# Reading a nanobody interface, one substitution at a time

The target is a DUF2007 domain-containing protein from Aliagarivorans; "DUF" marks a domain of unknown function. The sequence used here may be one domain of it.

Target sequence: MNYCSIYNAANMLEANLLKGLLETHGIAVLLKGDGLVAAVGELPTSALEVSLWVKAFQQDYAKELLNDYEQSSEREWRCPSCDEINTDAFEHCWQCQHPRSSS

The binder is a nanobody, a single antibody domain that usually grips its target with three loops: CDR1, CDR2 and CDR3.

Starting design: EVQLVESGGGLVQAGGSLRLSCAASGFTSSIAYEYWYRQAPGKEREWVAAITFGGGTYYADSVKGRFTISRDNSKNTVYLQMNSLKPEDTAVYYCNVDVLVNDYEPEDYWGQGTQVTVSS

In silico complex, binder last:
């Protein structure tokens, strides 16, 4: 009965992706938060997020799987212009706006 | 409607074994957690074991190595094999199912309980 929050997804697409990932590993996921409704205007930014809730006895396993997901999708790249370190989330250097070179 | 029917409780001597069964019906979702809980007189209900829809099993430290939870999907029945029973295992044992009926709501179902009494 004890569900706990383990992750706040930025939107419903990320929430559904991670829910599917966790379910393939036998972890049920409840989705909560105002991000389930496309709310705008006076709602705080956190009201657009969708939190993922799992049973407490699986929370460590679930967090481990999500950490592995984050590690595999976040790689660093060095800007060739200003030598700044960027995460995979940036298609342009956050400091000098140099585009990420394709390899 | 979800229904849970427990069986297999009884009186057993210390060191003995019992197998509890929980027959379930009426589920509309495969996303379910199935548990055994127990409650001794004058104590709070405590979790004993869990089996997930993925087949993973989990145990309370007090029963680990002695109890085994399992599921027969063809019979829609969950079992608790209790070995090396001790007098402190004496309790009413409850079957519990937590079913996700959609992305937002779990539903929670309990059996009526079955008495296990372990004599010294």
């Amino acid at each position: 009965m004890n569900y706990c929050s383990i992750y706040n997804a930025a939107n419903m697409l990320e929430a559904n992706l991670l829910k599917g990932l966790l379910e393939t590993h036998g972890i049920a996921v409840l989705l909560k938060g105002d991000g389930l409704v496309a709310a705008v205007g006076e709602l705080p930014t956190s009201a657009l997020e969708v939190s993922l809730w799992v049973k407490a006895f699986q929370q460590d396993y679930a967090k481990e799987l999500l950490n592995d997901y984050e590690q595999s999708s976040e790689r660093e790249w060095r800007c060739p212009s200003c030598d700044e370190i960027n995460t995979d989330a940036f298609e342009h250097c956050w400091q000098c706006q140099h585009p990420r070179s394709s390899s | 409607e979800v229904q849970l029917v427990e069986s297999g409780g009884g009186l057993v001597q210390a060191g003995g074994s019992l197998r509890l069964s929980c027959a379930a019906s009426g589920f509309t979702s495969s996303i379910a957690y199935e548990y055994w809980y127990r409650q001794a007189p004058g104590k709070e209900r405590e979790w004993v074991a869990a089996i997930t829809f993925g087949g993973g099993t989990y145990y309370a430290d007090s029963v680990k190595g002695r109890f085994t939870i399992s599921r027969d999907n063809s019979k829609n029945t969950v079992y608790l094999q209790m070995n090396s029973l001790k007098p402190e295992d004496t309790a009413v044992y409850y079957c519990n199912v937590d079913v996700l009926v959609n992305d937002y709501e779990p539903e929670d179902y309990w059996g009526q309980g079955t008495q296990v009494t372990v004599s010294s």

Residues are numbered sequentially along each chain. Every structure here is modelled, and every verdict on binding is a computer's prediction rather than a laboratory measurement.

In the starting model, the nanobody sits over a loop of the target running from Gly26 to Val29, the strand that follows it (Leu30, Leu31), and a neighbouring patch formed by Tyr3, Lys55, Phe57 and Gln58. CDR1 places Tyr33 at the centre, against Ala28, Lys55, Phe57 and Gln58, with hydrogen bonds to Gln58 and to the backbone of Ala28. CDR2 lays Phe53 along Glu23 to Ala28. CDR3 brings two acids to two target lysines: Asp98 pairs with Lys55, and Asp103 with Lys19. Between them, the binder's Leu100 rests on Ala28 and Leu30.

## The central patch: Ala28, Phe57 and Gln58

The first mutant combines Y33H in CDR1 with L100V in CDR3. Together they are predicted to be strongly deleterious, so the starting design remains the current lead. Tyr33 is the central aromatic residue, and Leu100 fills a greasy spot on Ala28 and Leu30. The model doesn't settle on a reliable placement for the mutant, so its new contacts can't be read. Both side chains become smaller, which may leave the centre less well filled, but the pair can't be separated.

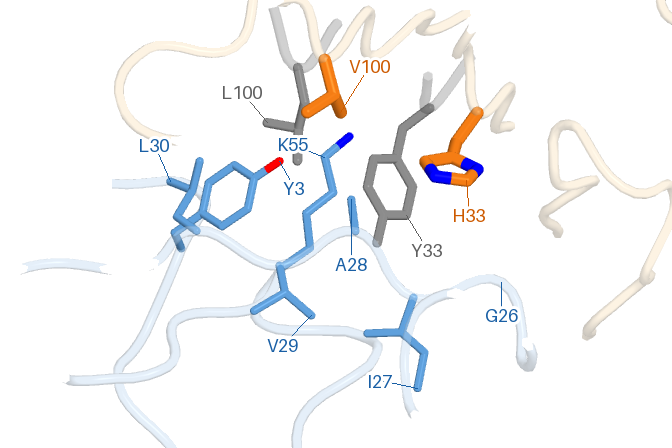
Close-up of Y33H and L100V near the target's Ala28, Leu30 and Lys55, with the old side chains gray, the new ones orange and the target's residues blue. The close-ups each come from a single predicted structure, whose polar contacts are dashed; the discussion ignores those that don't recur across predictions.

The next mutant carries T52V in CDR2 and D103M in CDR3. Predicted binding is weaker, and the current lead stays. Thr52 makes only light contact with Gly26, Phe57 and Gln58. Asp103 does more: it forms a salt bridge with Lys19, rests on Leu31 and shares a backbone-to-backbone hydrogen bond with that residue. Methionine has no charge to offer Lys19, which may contribute to the loss. With no dependable model of the mutant, neither substitution can be singled out.

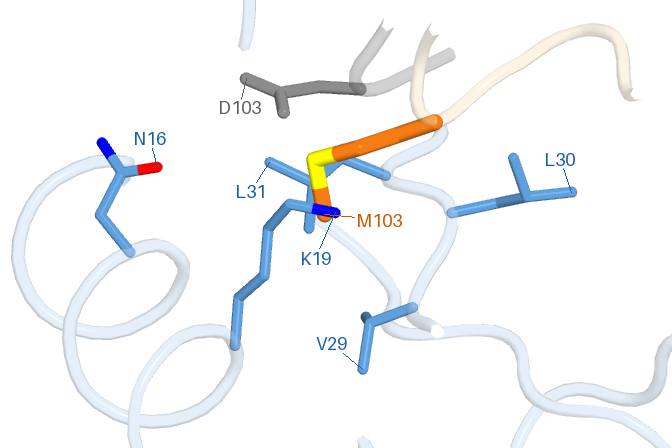
Close-up of D103M, laid onto the earlier design's pose, near the target's Lys19 and Leu31.

Y33W and D98M come together in another mutant of the same lead. This pair is predicted to be very harmful, and it isn't carried forward. Tryptophan keeps an aromatic surface at position 33 but is larger than tyrosine and lacks its hydroxyl. At position 98, methionine removes the negative charge that faces Lys55, along with the aspartate's hydrogen bond to Tyr3. Losing that charge is a plausible part of the problem, though the mutant's own arrangement is too uncertain to show what replaces these contacts.

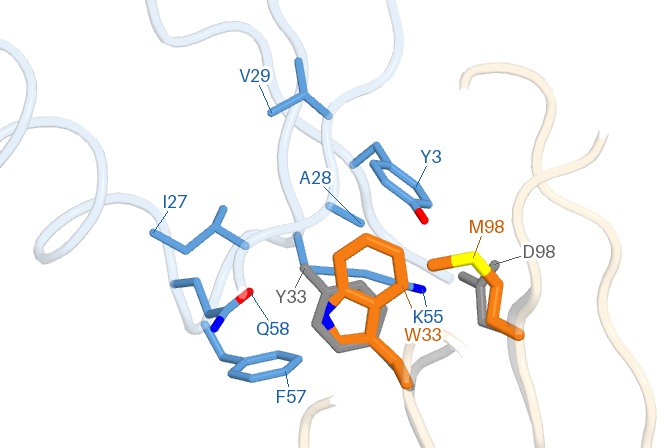
Close-up of Y33W and D98M, laid onto the earlier design's pose, near the target's Tyr3, Ala28, Lys55, Phe57 and Gln58.

Another mutant joins T52Q in CDR2 to E105Y in CDR3. The outcome is a large predicted loss, leaving the current lead in place. Both original residues touch the target only lightly, Thr52 near Phe57 and Glu105 near Leu30. Both replacements are bulkier, so crowding is one possible explanation. The old contacts alone don't account for so large a drop, and the model gives no trustworthy new ones.

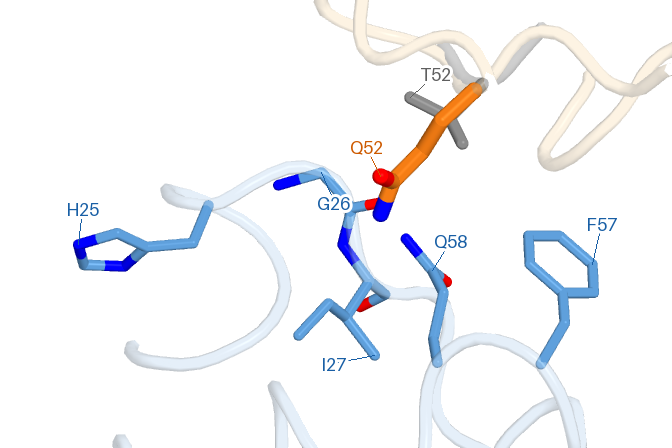
Close-up of T52Q, laid onto the earlier design's pose, near the target's Gly26, Phe57 and Gln58.

## The charged corner: Tyr3 and Lys55

D98E is a single substitution in CDR3. It is predicted to be beneficial, and this mutant becomes the current lead. Asp98 already makes a salt bridge with Lys55 and a hydrogen bond to Tyr3. Glu98 keeps both and now also rests against Tyr3, while its packing against Lys55 fades. Glutamate has the same negative charge on a longer side chain, and that extra reach probably helps it serve both neighbours.

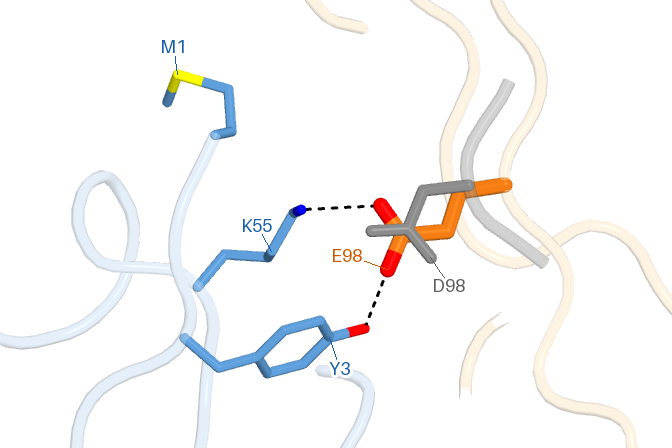
Close-up of D98E near the target's Met1, Tyr3 and Lys55.

On this new lead, Y33R is paired with Y58F, a CDR2 substitution. The pair is predicted to be strongly deleterious and is dropped. Tyr58 lies against Phe57 and Gln58, and phenylalanine would keep its ring but lose its hydroxyl. Arginine changes Tyr33 more drastically, replacing an aromatic ring with a positive charge close to the target's Lys55. Repulsion between like charges may contribute, but the mutant's placement is unclear and Y58F isn't tested alone.

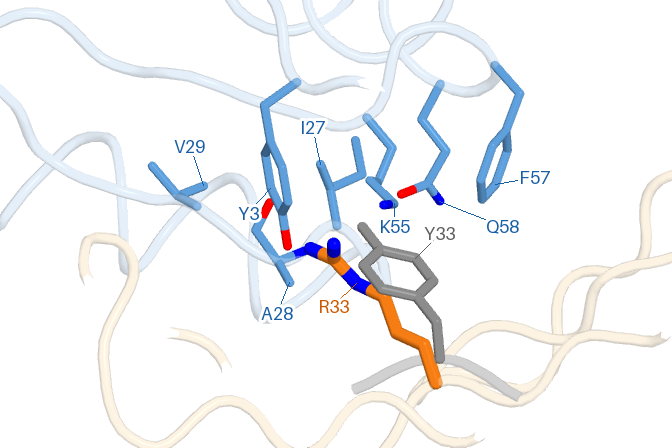
Close-up of Y33R, laid onto the earlier design's pose, near the target's Ala28, Lys55, Phe57 and Gln58.

Y33F, which removes only a hydroxyl, arrives with D103S in CDR3. Predicted binding is weaker, so the lead with Glu98 stands. This time the contacts are readable. Phe33 still lies against Ala28, Lys55 and Phe57, but both of tyrosine's hydrogen bonds are gone, as is its packing on Gln58. Ser103 retains the backbone hydrogen bond with Leu31 and touches Lys19, yet has no charge for a salt bridge. The lost polar contacts are a reasonable explanation, shared between two positions.

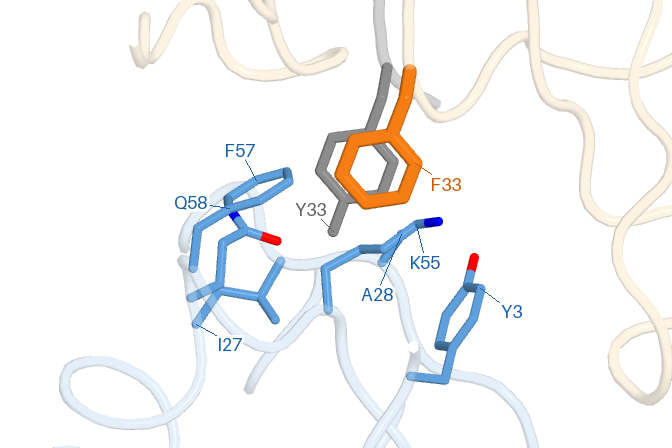
Close-up of Y33F near the target's Ala28, Lys55, Phe57 and Gln58.

## The His25 edge and the strand beside Tyr3

G56Q gives CDR2 a side chain where glycine has none. On its own it is predicted to be neutral, and the current lead is unchanged. Gly56 has no steady contact with the target, whereas Gln56 forms a hydrogen bond to the backbone of His25, at the end of a helix. One polar contact at this edge may simply be too little to shift the prediction.

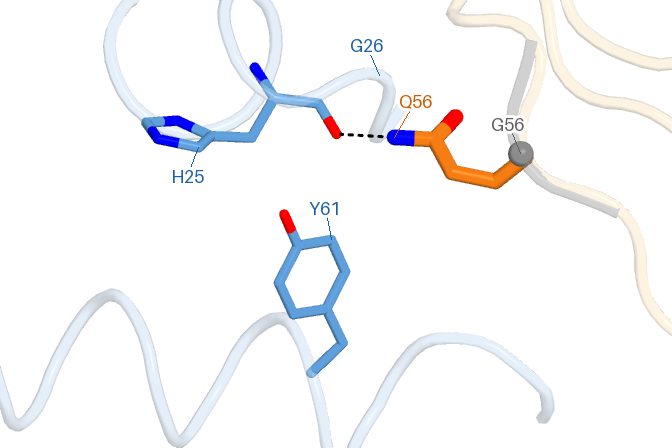
Close-up of G56Q near the target's His25, Gly26 and Tyr61.

The same G56Q then appears with P106S in CDR3. This mutant is predicted to be beneficial and becomes the current lead. Gln56 makes the same bond to His25 as before. Since that substitution alone is neutral, the gain seems to depend on P106S, either by itself or in combination. Yet the contacts don't explain why: Pro106 rests on Tyr3 and Leu30, while Ser106 only grazes them. Elsewhere, the binder's Tyr104 picks up a contact with Met12.

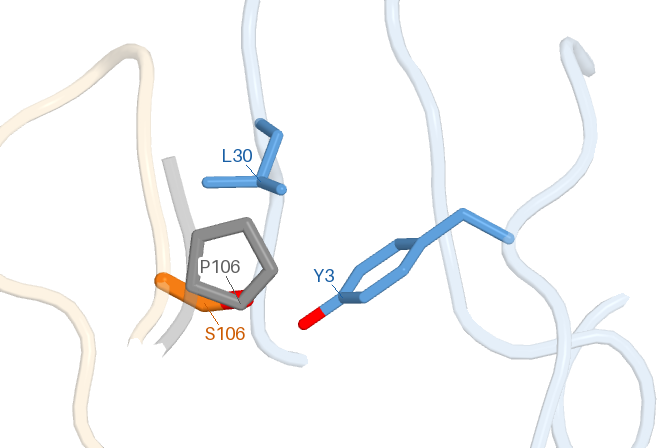
Close-up of P106S near the target's Tyr3 and Leu30.

G54L and G55D replace two neighbouring glycines in CDR2. Together they are predicted to be helpful, and both are carried forward in the new current lead. Gly54 only brushes Gly26, but Leu54 packs against His25 and Gly26. Asp55 has no steady contact, just like the glycine before it. Leucine's added hydrophobic surface is the likelier source of the gain, although the two aren't separated. The improvement comes despite some losses: Tyr35 gives up contacts with Met1 and Lys55, and Tyr104 lets go of Met12.

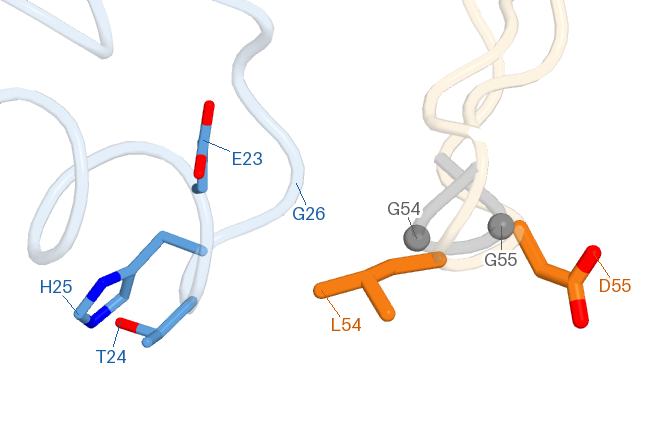
Close-up of G54L and G55D near the target's Glu23, Thr24, His25 and Gly26.

Y33V and T52V put valine at two positions facing the central patch. The combination is predicted to be deleterious, and the current lead holds. Val33 merely grazes Phe57, losing tyrosine's hydrogen bonds and most of its packing. Val52 does gain a contact with Phe57, and Tyr35 recovers a hydrogen bond to Lys55. These gains apparently don't make up for the missing tyrosine, with its broad ring and its hydroxyl.

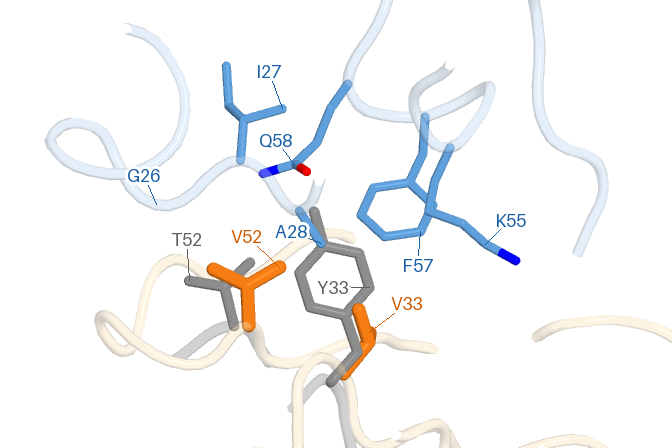
Close-up of Y33V and T52V near the target's Ala28, Lys55, Phe57 and Gln58.

## The CDR3 ridge: Lys19, Leu30 and Leu31

L100Y places a larger, more polar side chain in the middle of CDR3. It is predicted to be neutral, so the lead keeps Leu100. Tyr100 still packs on Ala28 and Leu30 and adds hydrogen bonds to Lys19, Glu23 and the backbone of Val29. Meanwhile, Asp103 loses its salt bridge with Lys19. The contact list looks richer overall, and it doesn't show why the prediction fails to improve.

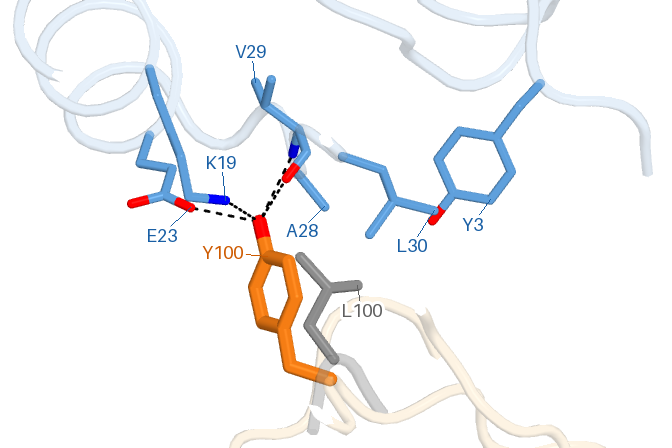
Close-up of L100Y near the target's Lys19, Glu23, Ala28, Val29 and Leu30.

L100I and Y104T alter two CDR3 residues that face the hydrophobic strand. Predicted binding barely moves, and the lead is retained. Ile100 keeps Ala28 but loses Leu30. Thr104 only skims Leu31 and Leu36, where Tyr104 packs firmly, and Asp103 also lets go of Lys19. That so many lost contacts cost nothing in the prediction isn't explained by the contacts themselves.

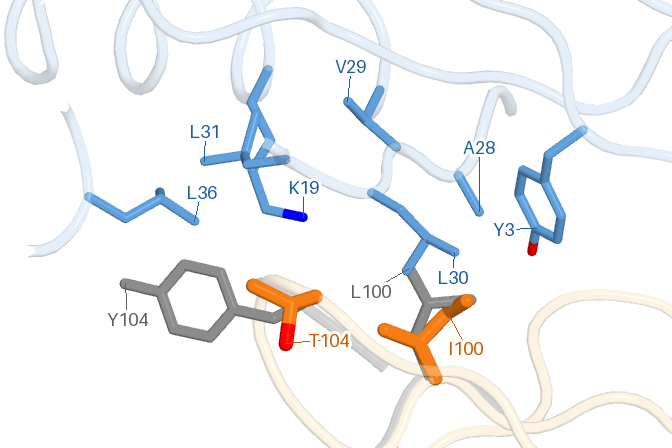
Close-up of L100I and Y104T near the target's Ala28, Leu30, Leu31 and Leu36.

N102S is combined with E105Y, the latter seen earlier beside T52Q. Here the pair is predicted to be neutral, and the current lead remains. Asn102 and Glu105 each touch Leu30 lightly, and so do Ser102 and Tyr105. With so little changed at the surface, a flat result is unsurprising.

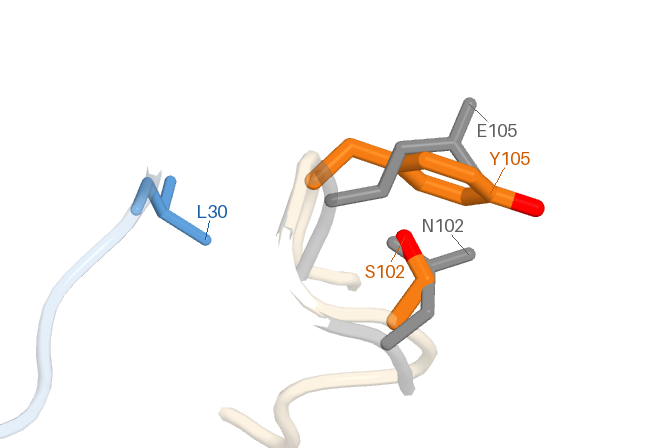
Close-up of N102S and E105Y near the target's Leu30.

## From the His25 edge to Lys19 and Glu23

L54S and Q56N both fall in CDR2, at the His25 edge. They are predicted to be harmful together, so Leu54 and Gln56 stay. Asn56 preserves the hydrogen bond to the backbone of His25. Ser54, by contrast, makes only faint contact with Glu23, His25 and Gly26, where leucine packs well. The loss of hydrophobic surface at 54 is therefore the likelier cause, though not a proven one.

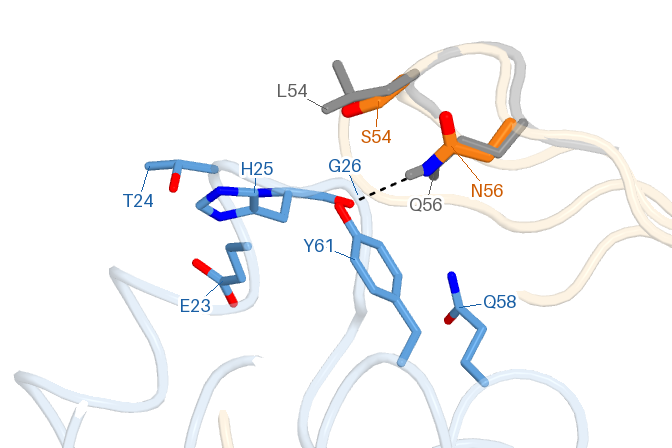
Close-up of L54S and Q56N near the target's Glu23, His25 and Gly26.

D103Q tests Asp103 alone. The substitution is predicted to be neutral, and the current lead doesn't change. Gln103 gives up the salt bridge and packing with Lys19 but keeps both the backbone hydrogen bond and the packing with Leu31. The Leu31 contacts may be enough to hold this part of CDR3 in the model.

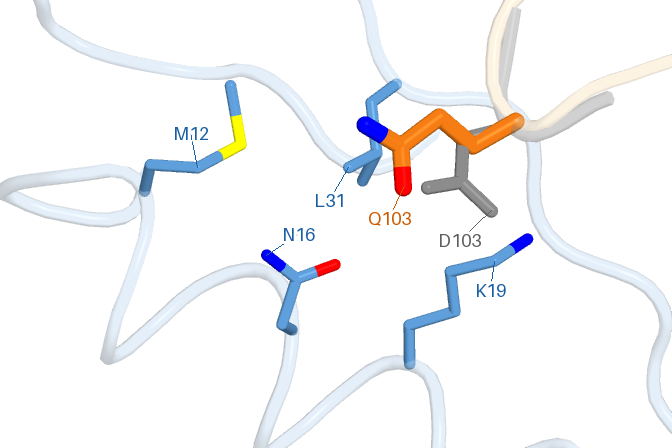
Close-up of D103Q near the target's Lys19 and Leu31.

F53E swaps a large aromatic residue in CDR2 for an acid. It too is predicted to be neutral, leaving Phe53 in the lead. Phe53 packs along Glu23, Gly26, Ile27 and Ala28; Glu53 has no steady contact with any of them. A negative charge near the target's Glu23 would hardly be expected to help. Trp47 gains a contact with Phe57, which may offset some of the loss.

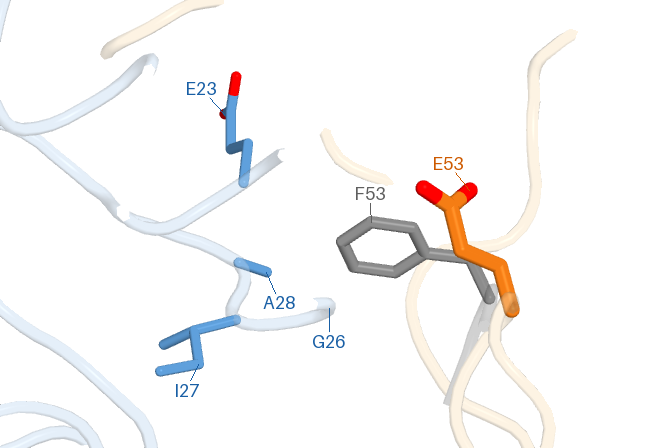
Close-up of F53E near the target's Glu23, Gly26, Ile27 and Ala28.

## The final design

The overall best is the lead carrying D98E, G54L, G55D, G56Q and P106S. Its predicted binding is far stronger than that of the starting design, though the modelled interface earns only moderate confidence.

Final design: EVQLVESGGGLVQAGGSLRLSCAASGFTSSIAYEYWYRQAPGKEREWVAAITFLDQTYYADSVKGRFTISRDNSKNTVYLQMNSLKPEDTAVYYCNVEVLVNDYESEDYWGQGTQVTVSS

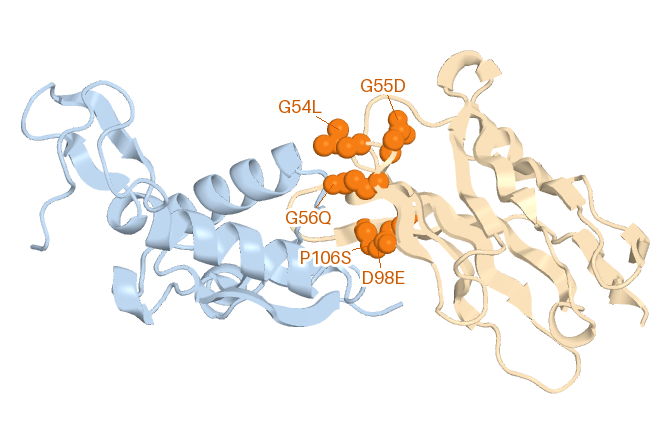
The whole final complex, with the target pale blue, the binder pale orange, and the side chains that differ from the start shown as orange spheres.

## What this target wants from a binder

The predictions favor a tyrosine at binder position 33, over Ala28, Lys55, Phe57 and Gln58. Histidine, tryptophan, arginine, phenylalanine and valine all appear in mutants that lose ground. Each comes with a second substitution, so the case is strong but not airtight.

At position 98, they favor an acid facing Lys55 and Tyr3, with glutamate ahead of aspartate. Uncharged methionine appears only in a failing pair.

Along the His25 edge, a hydrophobic side chain at 54 looks worthwhile: leucine arrives in a helpful pair and serine in a harmful one. Glutamine at 56 adds a hydrogen bond but no predicted gain by itself. Serine at 106 looks favorable for reasons the contacts leave open.

Other positions are more forgiving. Leu100 can become tyrosine, Asp103 glutamine and Phe53 glutamate without a predicted cost, so an extra contact is no guarantee of stronger binding. That tolerance has limits: methionine and serine at 103, and valine at 100, occur only in losing pairs.

Thr52 is best left alone for now. Valine and glutamine there appear only in losing mutants, always with a partner. E105Y, the partner of T52Q, is harmless in a later lead alongside N102S, which casts more suspicion on T52Q without settling the matter.

In short, the predictions favor keeping the tyrosine at the centre, an acid for Lys55 and a greasy contact beside His25, and avoiding a positive charge near Lys55.